# Side-chain replacements in a minibinder against a Shewanella spore coat protein

The starting design was a minibinder of 91 residues in four helices, modelled against a largely helical surface of a spore coat protein from Shewanella. All structures and binding effects described here were predicted by computation, and none was measured in the laboratory.

Target sequence: MKDITTAESVYLSLKAMERAVQAFADVADDWCEDDPKQALVQLLSENLTQQLQAHQQAVYGALSSIQPLAAA

Starting design: SSAIVKIIKKLLGDNADQIIKLMDKVAKSDSDDPNSEKLISRTQDSMDNLKKQVKKLEKEAEDDDDDAIEAEIKFLKMFIALFEGLIELLA

Backbone model:
Amino acid sequence: MKDITTAESVYLSLKAMERAVQAFADVADDWCEDDPKQALVQLLSENLTQQLQAHQQAVYGALSSIQPLAAA
Amino acid sequence: SSAIVKIIKKLLGDNADQIIKLMDKVAKSDSDDPNSEKLISRTQDSMDNLKKQVKKLEKEAEDDDDDAIEAEIKFLKMFIALFEGLIELLA
């Protein structure tokens, strides 16, 4: 069984990754030049966002089973 | 560089081939691009923070085996490895 301390640690890790992906996406959005570097950064930003969202859904589902007060 | 290809395939799945092709194209491009330097700086900062998170979770894993902690560590490490490879590519 996962306890509340474990759930909080995993949640804080998710927030850190969320900030990292956002910082990456912000740079991608500011990239005005149309070149292979921009295309790569844009594609990576899109895919990292998608992967993080999928991971978040899996984690939040698991956290809900640990914290009955927060479950709906 | 072959390690980053494995990470890309594992993390990004169906888009991996397209991304790998773009990375090869980028590897031959000019350096000293202000956008590349900005990206490297921001990615380095984010990566350093993620490494701190890994160390915190690894310390917690010492007290208790926890599948969720181990899965999170694994996911974080894939992000870190990707960011390291990107920095090397753009540098």
């Amino acid at each position: 069984m996962k306890d509340i301390t474990t759930a909080e640690s995993v949640y804080l890790s998710l927030k850190a990754m969320e900030r990292a992906v956002q910082a990456f996406a912000d740079v991608a959005d500011d990239w005005c030049e149309d070149d292979p570097k921009q295309a790569l950064v844009q594609l990576l930003s899109e895919n990292l966002t998608q992967q993080l969202q999928a991971h978040q859904q899996a984690v939040y589902g698991a956290l809900s089973s640990i914290q009955p007060l927060a479950a709906a | 560089s072959s390690a980053i290809v494995k990470i890309i395939k594992k993390l990004l799945g169906d888009n991996a081939d397209q991304i790998i092709k773009l990375m090869d194209k980028v590897a031959k491009s000019d350096s000293d691009d202000p956008n590349s330097e900005k990206l490297i700086s921001r990615t380095q900062d984010s990566m350093d923070n993620l490494k701190k998170q890994v160390k915190k979770l690894e310390k917690e894993a010492e007290d208790d085996d926890d599948d969720a902690i181990e899965a999170e560590i694994k996911f974080l490490k894939m992000f870190i490895a990707l960011f390291e490879g990107l920095i090397e590519l753009l540098a």

The binder's second helix laid Ile19, Leu22, Met23 and Val26 along the target's Pro36 to Asn47. In the third helix, Leu39 sat among the target's Phe24, Val27, Trp31 and Val41. The fourth helix set Phe75 and Leu76 against target Met17 and Leu86 against target Phe24 and Leu44, while its Glu72 hydrogen-bonded to target Ser13 and His55. Each trial altered the best binder so far, termed the parent sequence, and was compared with it.

## 1. N35D/N49E/D64G

N35D/N49E/D64G was predicted to bind more tightly and became the parent sequence. In the binder's third helix, Asp35 kept its packing against target Trp31 and added a hydrogen bond to the neighbouring Cys32 backbone. Glu49 reached target Ala16 and formed a salt bridge with target Arg19, where asparagine had lacked a stable partner. Gly64, in a loop, only grazed target Lys2. Either new polar interaction could have helped.

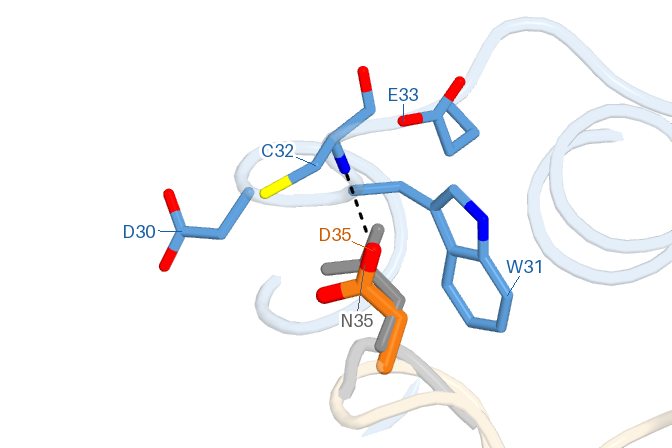
N35D beside target Trp31 and Cys32, with the old side chain gray, the new one orange and target residues blue. Dashes in these pictures mark polar contacts in a single prediction; the description keeps to bonds found in a majority of the models.

## 2. V26I/S46W/L76F

With V26I/S46W/L76F, computed binding went down sharply. The binder's Ile26 kept valine's partners, Trp46 spread from target Ala20 onto Ala23, Phe24 and Val27, and Phe76 added target Ser13 and Leu14. Binder Thr43 and Glu49, however, lost packing. The larger side chains may have wedged apart helices that already fitted closely.

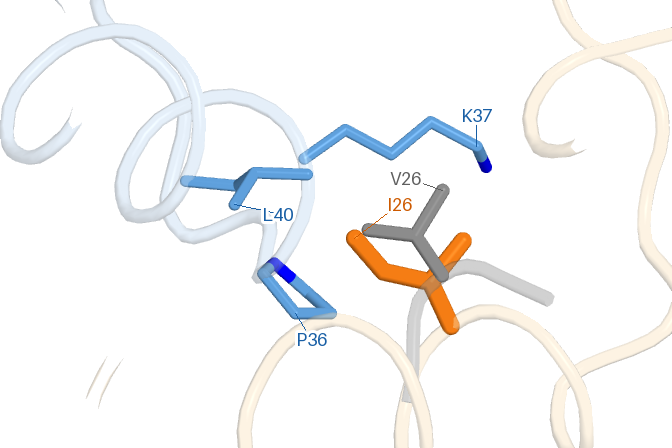
V26I with target Pro36, Lys37 and Leu40.

## 3. V26E/L50F/E60Q

V26E/L50F/E60Q was far inferior by the score. The binder's Glu26 lost valine's contact with target Leu40, and nearby binder residues Leu22 and Lys25 also lost packing, suggesting that a carboxylate suited this nonpolar patch poorly. Phe50 added target Ala20, and Gln60 bonded to the backbone of target Thr5, although either replacement could still have shared in the loss.

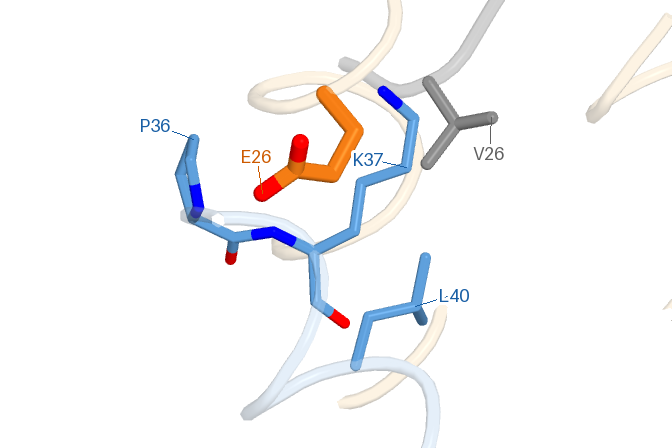
V26E beside target Pro36, Lys37 and Leu40.

## 4. L39K/E60A/L76F

The L39K/E60A/L76F variant was predicted to bind more weakly. The binder's Lys39 gave up target Phe24, Val27 and Val41 and bonded to the backbone of target Asp30. Ala60 lost the hydrogen bond to target Ser9, and Phe76 again widened its contacts. Burying a charge is costly, so withdrawal from the hydrophobic pocket was a plausible cause.

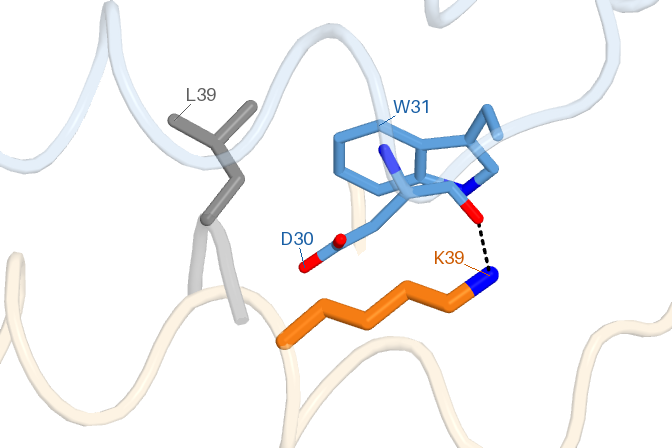
L39K near target Asp30 and Trp31, with the old binder laid onto the new pose.

## 5. Q18K/S31I/E72R

Computed binding went down steeply with Q18K/S31I/E72R. The binder's Glu72 had hydrogen-bonded to target Ser13 and His55, whereas Arg72 kept only the histidine bond and extended to target Val59. Lys18 still lay against target Leu43, and Ile31 found no lasting contact from its loop. The longer, oppositely charged arginine may have fitted the glutamate's site poorly.

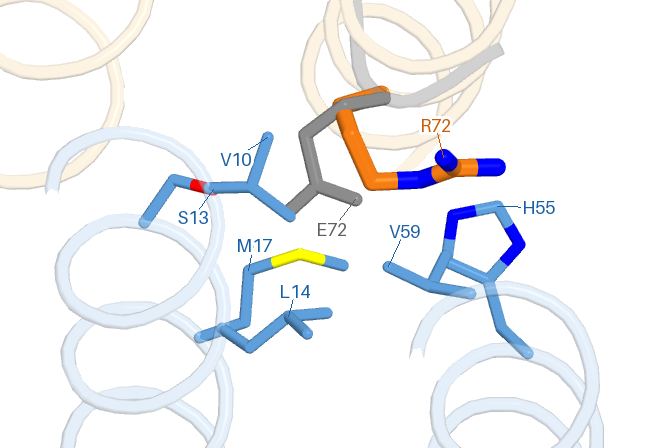
E72R with target Val10, Ser13, His55 and Val59.

## 6. L12Q/E72R/L82A

L12Q/E72R/L82A was predicted to bind much more weakly. Here the binder's Arg72 bonded to target Ser9 and Ser13 but lost His55. Gln12 and Ala82 both surrendered leucine contacts with target Leu48, though Gln12 made backbone hydrogen bonds to target Asn47 and Gln51. Neither arginine variant bridged the target's Ser13 and His55, and uncovering Leu48 probably added to the cost.

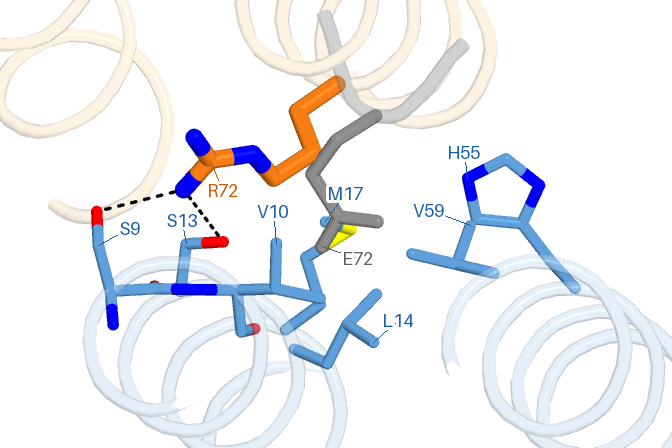
E72R with target Ser9, Val10, Ser13 and His55.

## 7. I19L/T43L/L89I

I19L/T43L/L89I proved inferior by the score. In the binder's second helix, Leu19 exchanged target Asn47 for Leu40. Binder Leu43 met target Phe24 as threonine had, and Ile89 lost a marginal contact. These modest shifts did not clearly explain the result, although the salt bridge from binder Lys38 to target Asp30 also disappeared.

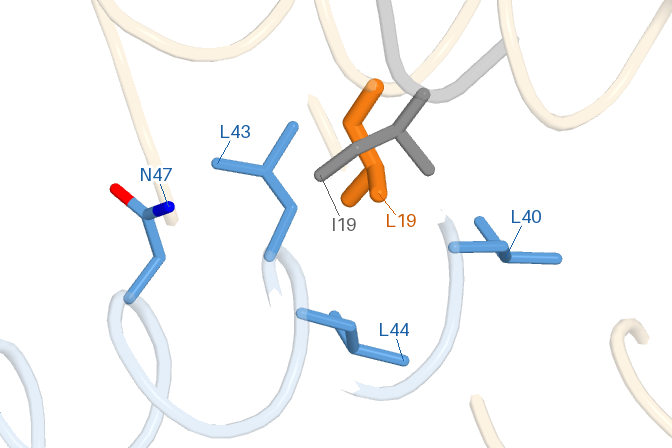
I19L among target Leu40, Leu43, Leu44 and Asn47.

## 8. D30E/S36Q/K38E

For D30E/S36Q/K38E, computed binding went down. The binder's Lys38 had rested on target Val27 and paired with target Asp30, but Glu38 lost both interactions and placed a negative charge beside that aspartate. Binder Glu30 lost a backbone hydrogen bond to target Lys37, against which Gln36 now packed. Exchanging attraction for repulsion offered the simplest explanation.

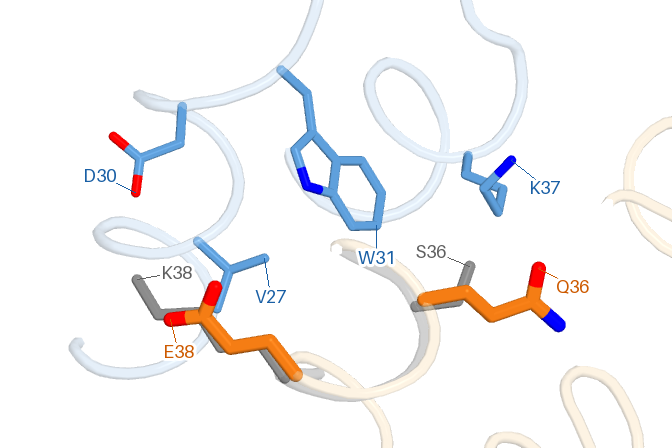
S36Q and K38E near target Val27, Asp30, Trp31 and Lys37.

## 9. K25N/L39Y/L86R

K25N/L39Y/L86R was greatly inferior by the score. The variant could not be placed reliably on the target, so its contacts were unknown. In the parent sequence, Lys25 had touched target Pro36, while Leu39 and Leu86 both met target Phe24. A bulky phenol and a charged arginine may have been incompatible with that hydrophobic centre.

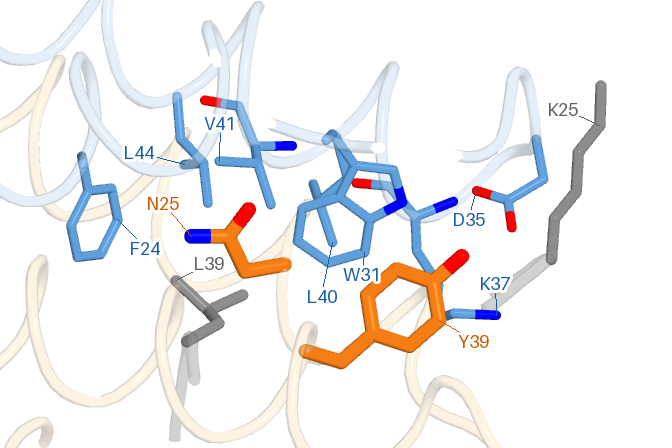
L39Y and K25N laid onto the earlier design's pose, near target Phe24, Trp31, Lys37 and Val41.

## 10. D35H/E60M/F79L

D35H/E60M/F79L left computed binding essentially unchanged and was not carried forward. The binder's His35 stayed against target Trp31 but hydrogen-bonded to Glu33 in place of Cys32. Met60 traded a hydrogen bond for packing along target Thr5, Thr6 and Ser9, while Leu79 lost target Val21 but retained Met17 and Leu48. These positions appeared tolerant, unless gains and losses had cancelled.

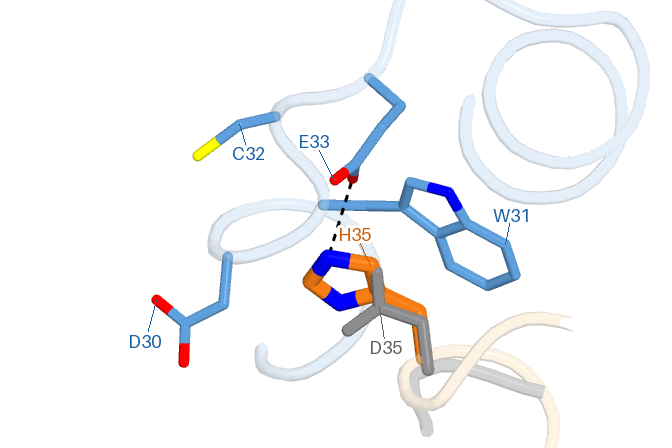
D35H beside target Trp31, Cys32 and Glu33.

## 11. D33S/L57N/A68I

With D33S/L57N/A68I, computed binding went up, and the variant became the parent sequence. In the binder's fourth helix, Ala68 had touched only target Met1, whereas Ile68 reached target Thr6, Ala62 and Leu63. Asn57 replaced leucine's packing against target Ser9 with a hydrogen bond to target Ser13. Broader nonpolar contact and a polar partner for serine may together have outweighed the lost salt bridge between binder Asp33 and target Lys37.

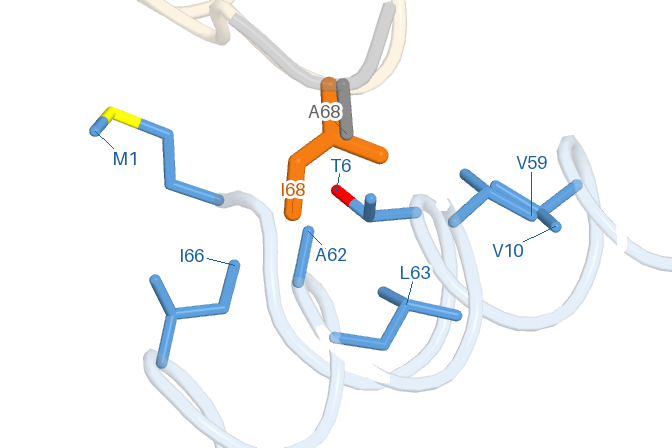
A68I with target Met1, Thr6, Ala62 and Leu63.

## 12. Q53K/E60D/L86Y

Q53K/E60D/L86Y was predicted to bind more weakly. The binder's Tyr86 retained target Phe24 and Leu44 and added Leu40, but brought bulk and a hydroxyl to a nonpolar site. Lys53 shifted from target Leu12 towards Ala16, and Asp60 bonded to target Ser9. Binder Asp66 and Ile68 both lost target Thr6, so a disturbed fit may have offset the added contacts.

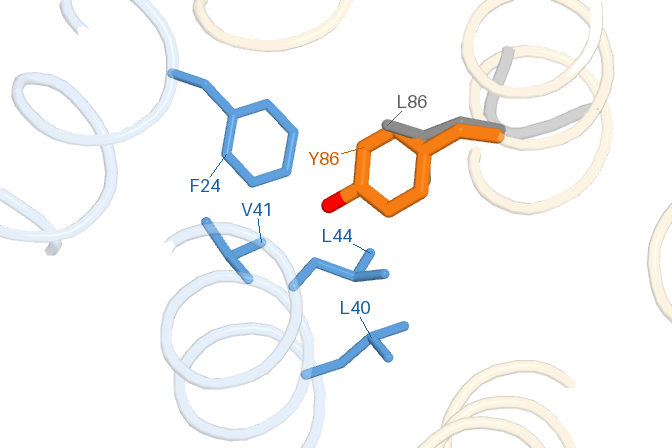
L86Y among target Phe24, Leu40, Val41 and Leu44.

## 13. Q53A/G64N/I68V

Q53A/G64N/I68V was about equal by the score, and the parent sequence was retained. The binder's smaller Val68 still reached target Ala62 and Leu63, and Ala53 still met target Ser13. Asn64 gained a hydrogen bond to target Thr6 as binder Asp66 lost one, consistent with an even exchange.

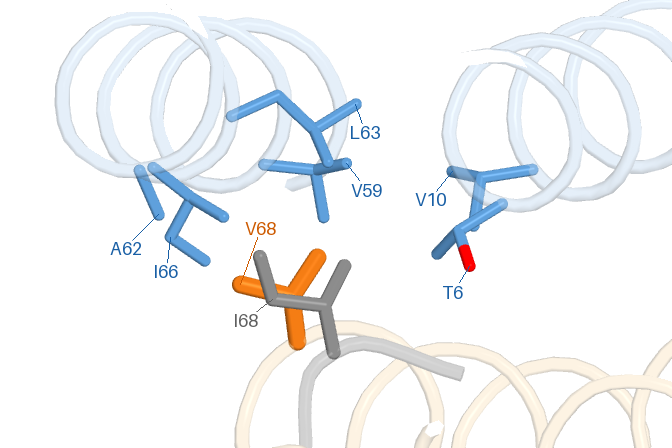
I68V near target Thr6, Ala62 and Leu63.

## 14. S36A/F79L/L86I

S36A/F79L/L86I was superior by the score and was adopted as the parent sequence. The binder's Ala36 lay against target Trp31, whereas serine had met target Lys37. Leu79 kept target Met17, and Ile86 kept target Phe24 and Leu44. A methyl group beside the indole ring and a trimmer fourth helix may have eased packing, but the contacts alone explained little.

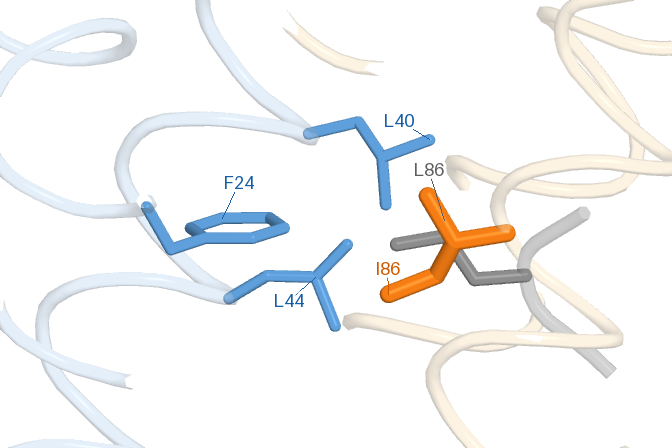
L86I with target Phe24, Leu40 and Leu44.

## 15. L39N/E49Q/L50Y

The L39N/E49Q/L50Y variant was predicted to bind far more weakly, and no dependable arrangement of the complex emerged. The replacements made the binder's pocket-filling residue 39 polar, removed the charge paired with target Arg19, and put a large ring where Leu50 had met target Ala16 and Ala20. Any of these could have unseated the third helix.

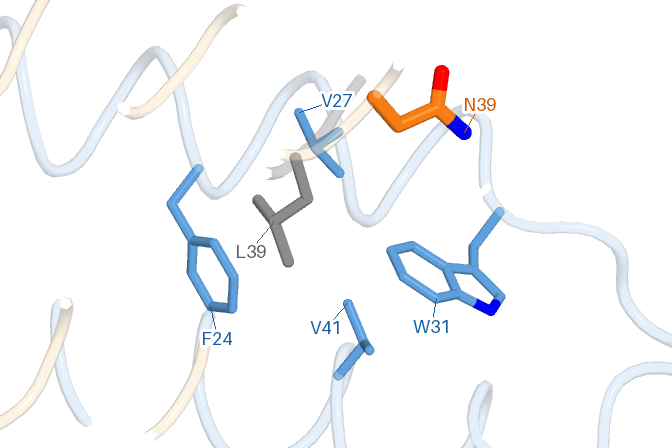
L39N with target Phe24, Val27, Trp31 and Val41.

## 16. G13P/S29D/Q53A

Computed binding went up with G13P/S29D/Q53A, and all three replacements were carried forward. From a previously unengaged loop position, the binder's Asp29 packed against target Pro36 and formed a salt bridge with target Lys37, despite lying near target Asp35. Pro13 brushed target Gln51, while Ala53 kept only target Ser13. The salt bridge was a plausible contributor, as was loop stiffening by proline.

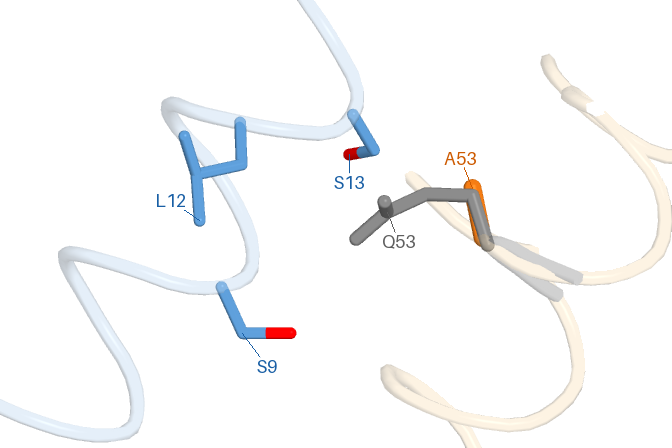
Q53A beside target Ser9, Leu12 and Ser13.

## 17. E60A/D66S/I68V

E60A/D66S/I68V was predicted to bind about as tightly as the parent sequence, which was kept. The binder's Ala60 lost glutamate's hydrogen bond to target Thr6, Ser66 remained peripheral, and Val68 held target Leu63 while exchanging Ala62 for Val10. Polar contacts at this edge apparently mattered little, and valine again seemed adequate at position 68.

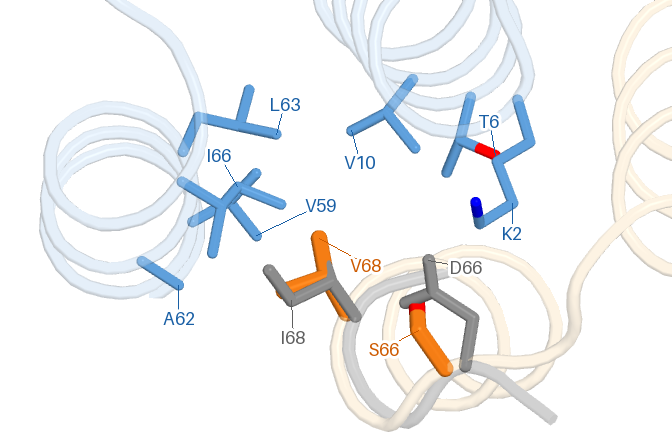
I68V and D66S near target Thr6, Val10, Ala62 and Leu63.

## 18. N15M/I19M/I86W

N15M/I19M/I86W was far inferior by the score. The binder's Met15 lost asparagine's hydrogen bond to target Asn47, Met19 added target Leu40, and Trp86 spread over target Phe24, Leu40, Val41 and Leu44. Meanwhile binder Leu12, Leu22 and Val26 each lost packing, suggesting that the added bulk displaced neighbouring parts of the interface.

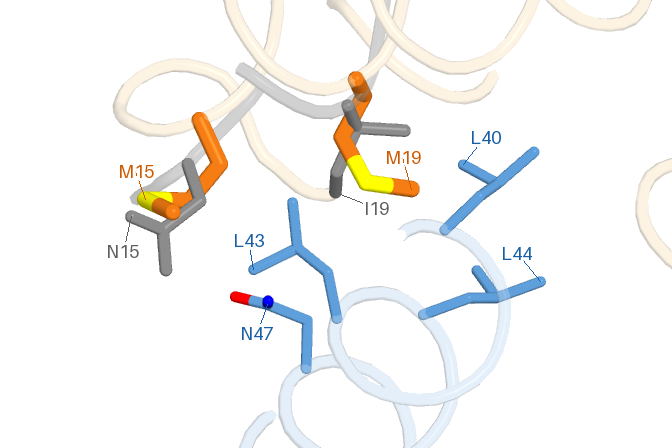
I19M and N15M beside target Leu40, Leu43, Leu44 and Asn47.

## The final design and the target's preferences

The best design came from trial 16 and combined the replacements of trials 1, 11, 14 and 16. It was predicted to bind far more tightly than the starting design, with a confidently modelled interface.

Final design: SSAIVKIIKKLLPDNADQIIKLMDKVAKDDSDSPDAEKLISRTQDSMDELKKAVKKNEKEAEDGDDDIIEAEIKFLKMLIALFEGIIELLA

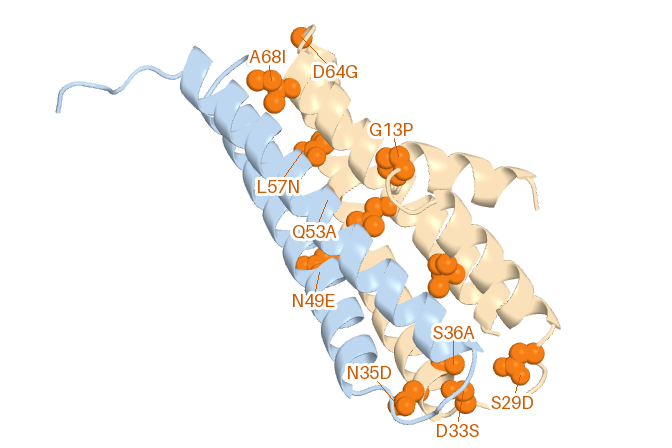
The final complex, with the target pale blue, the binder pale orange and side chains differing from the start as orange spheres.

Because replacements always came in groups, preferences at single positions remained inferences. The predictions favored a centre of medium-sized aliphatic side chains: binder Leu39 in the pocket of target Phe24, Val27, Trp31 and Val41, Val26 against target Leu40, Leu12 and Leu82 over target Leu48, Leu50 on target Ala16 and Ala20, and isoleucine or leucine at 86 against target Leu44. Isoleucine or valine at 68 extended this surface to target Leu63.

Around that centre, they favored matched polar partners: binder Asp29 with target Lys37, Glu49 with target Arg19, Asn15 with target Asn47, Asn57 with target Ser13, and Glu72 between target Ser13 and His55. Alanine sufficed at binder positions 36 and 53, and position 60 appeared permissive. The predictions disfavored designs with charged or polar residues at 26, 39 or 86, arginine at 72, glutamate at 38, or aromatic bulk at 46, 50, 76 or 86, even when the larger side chain touched more of the target.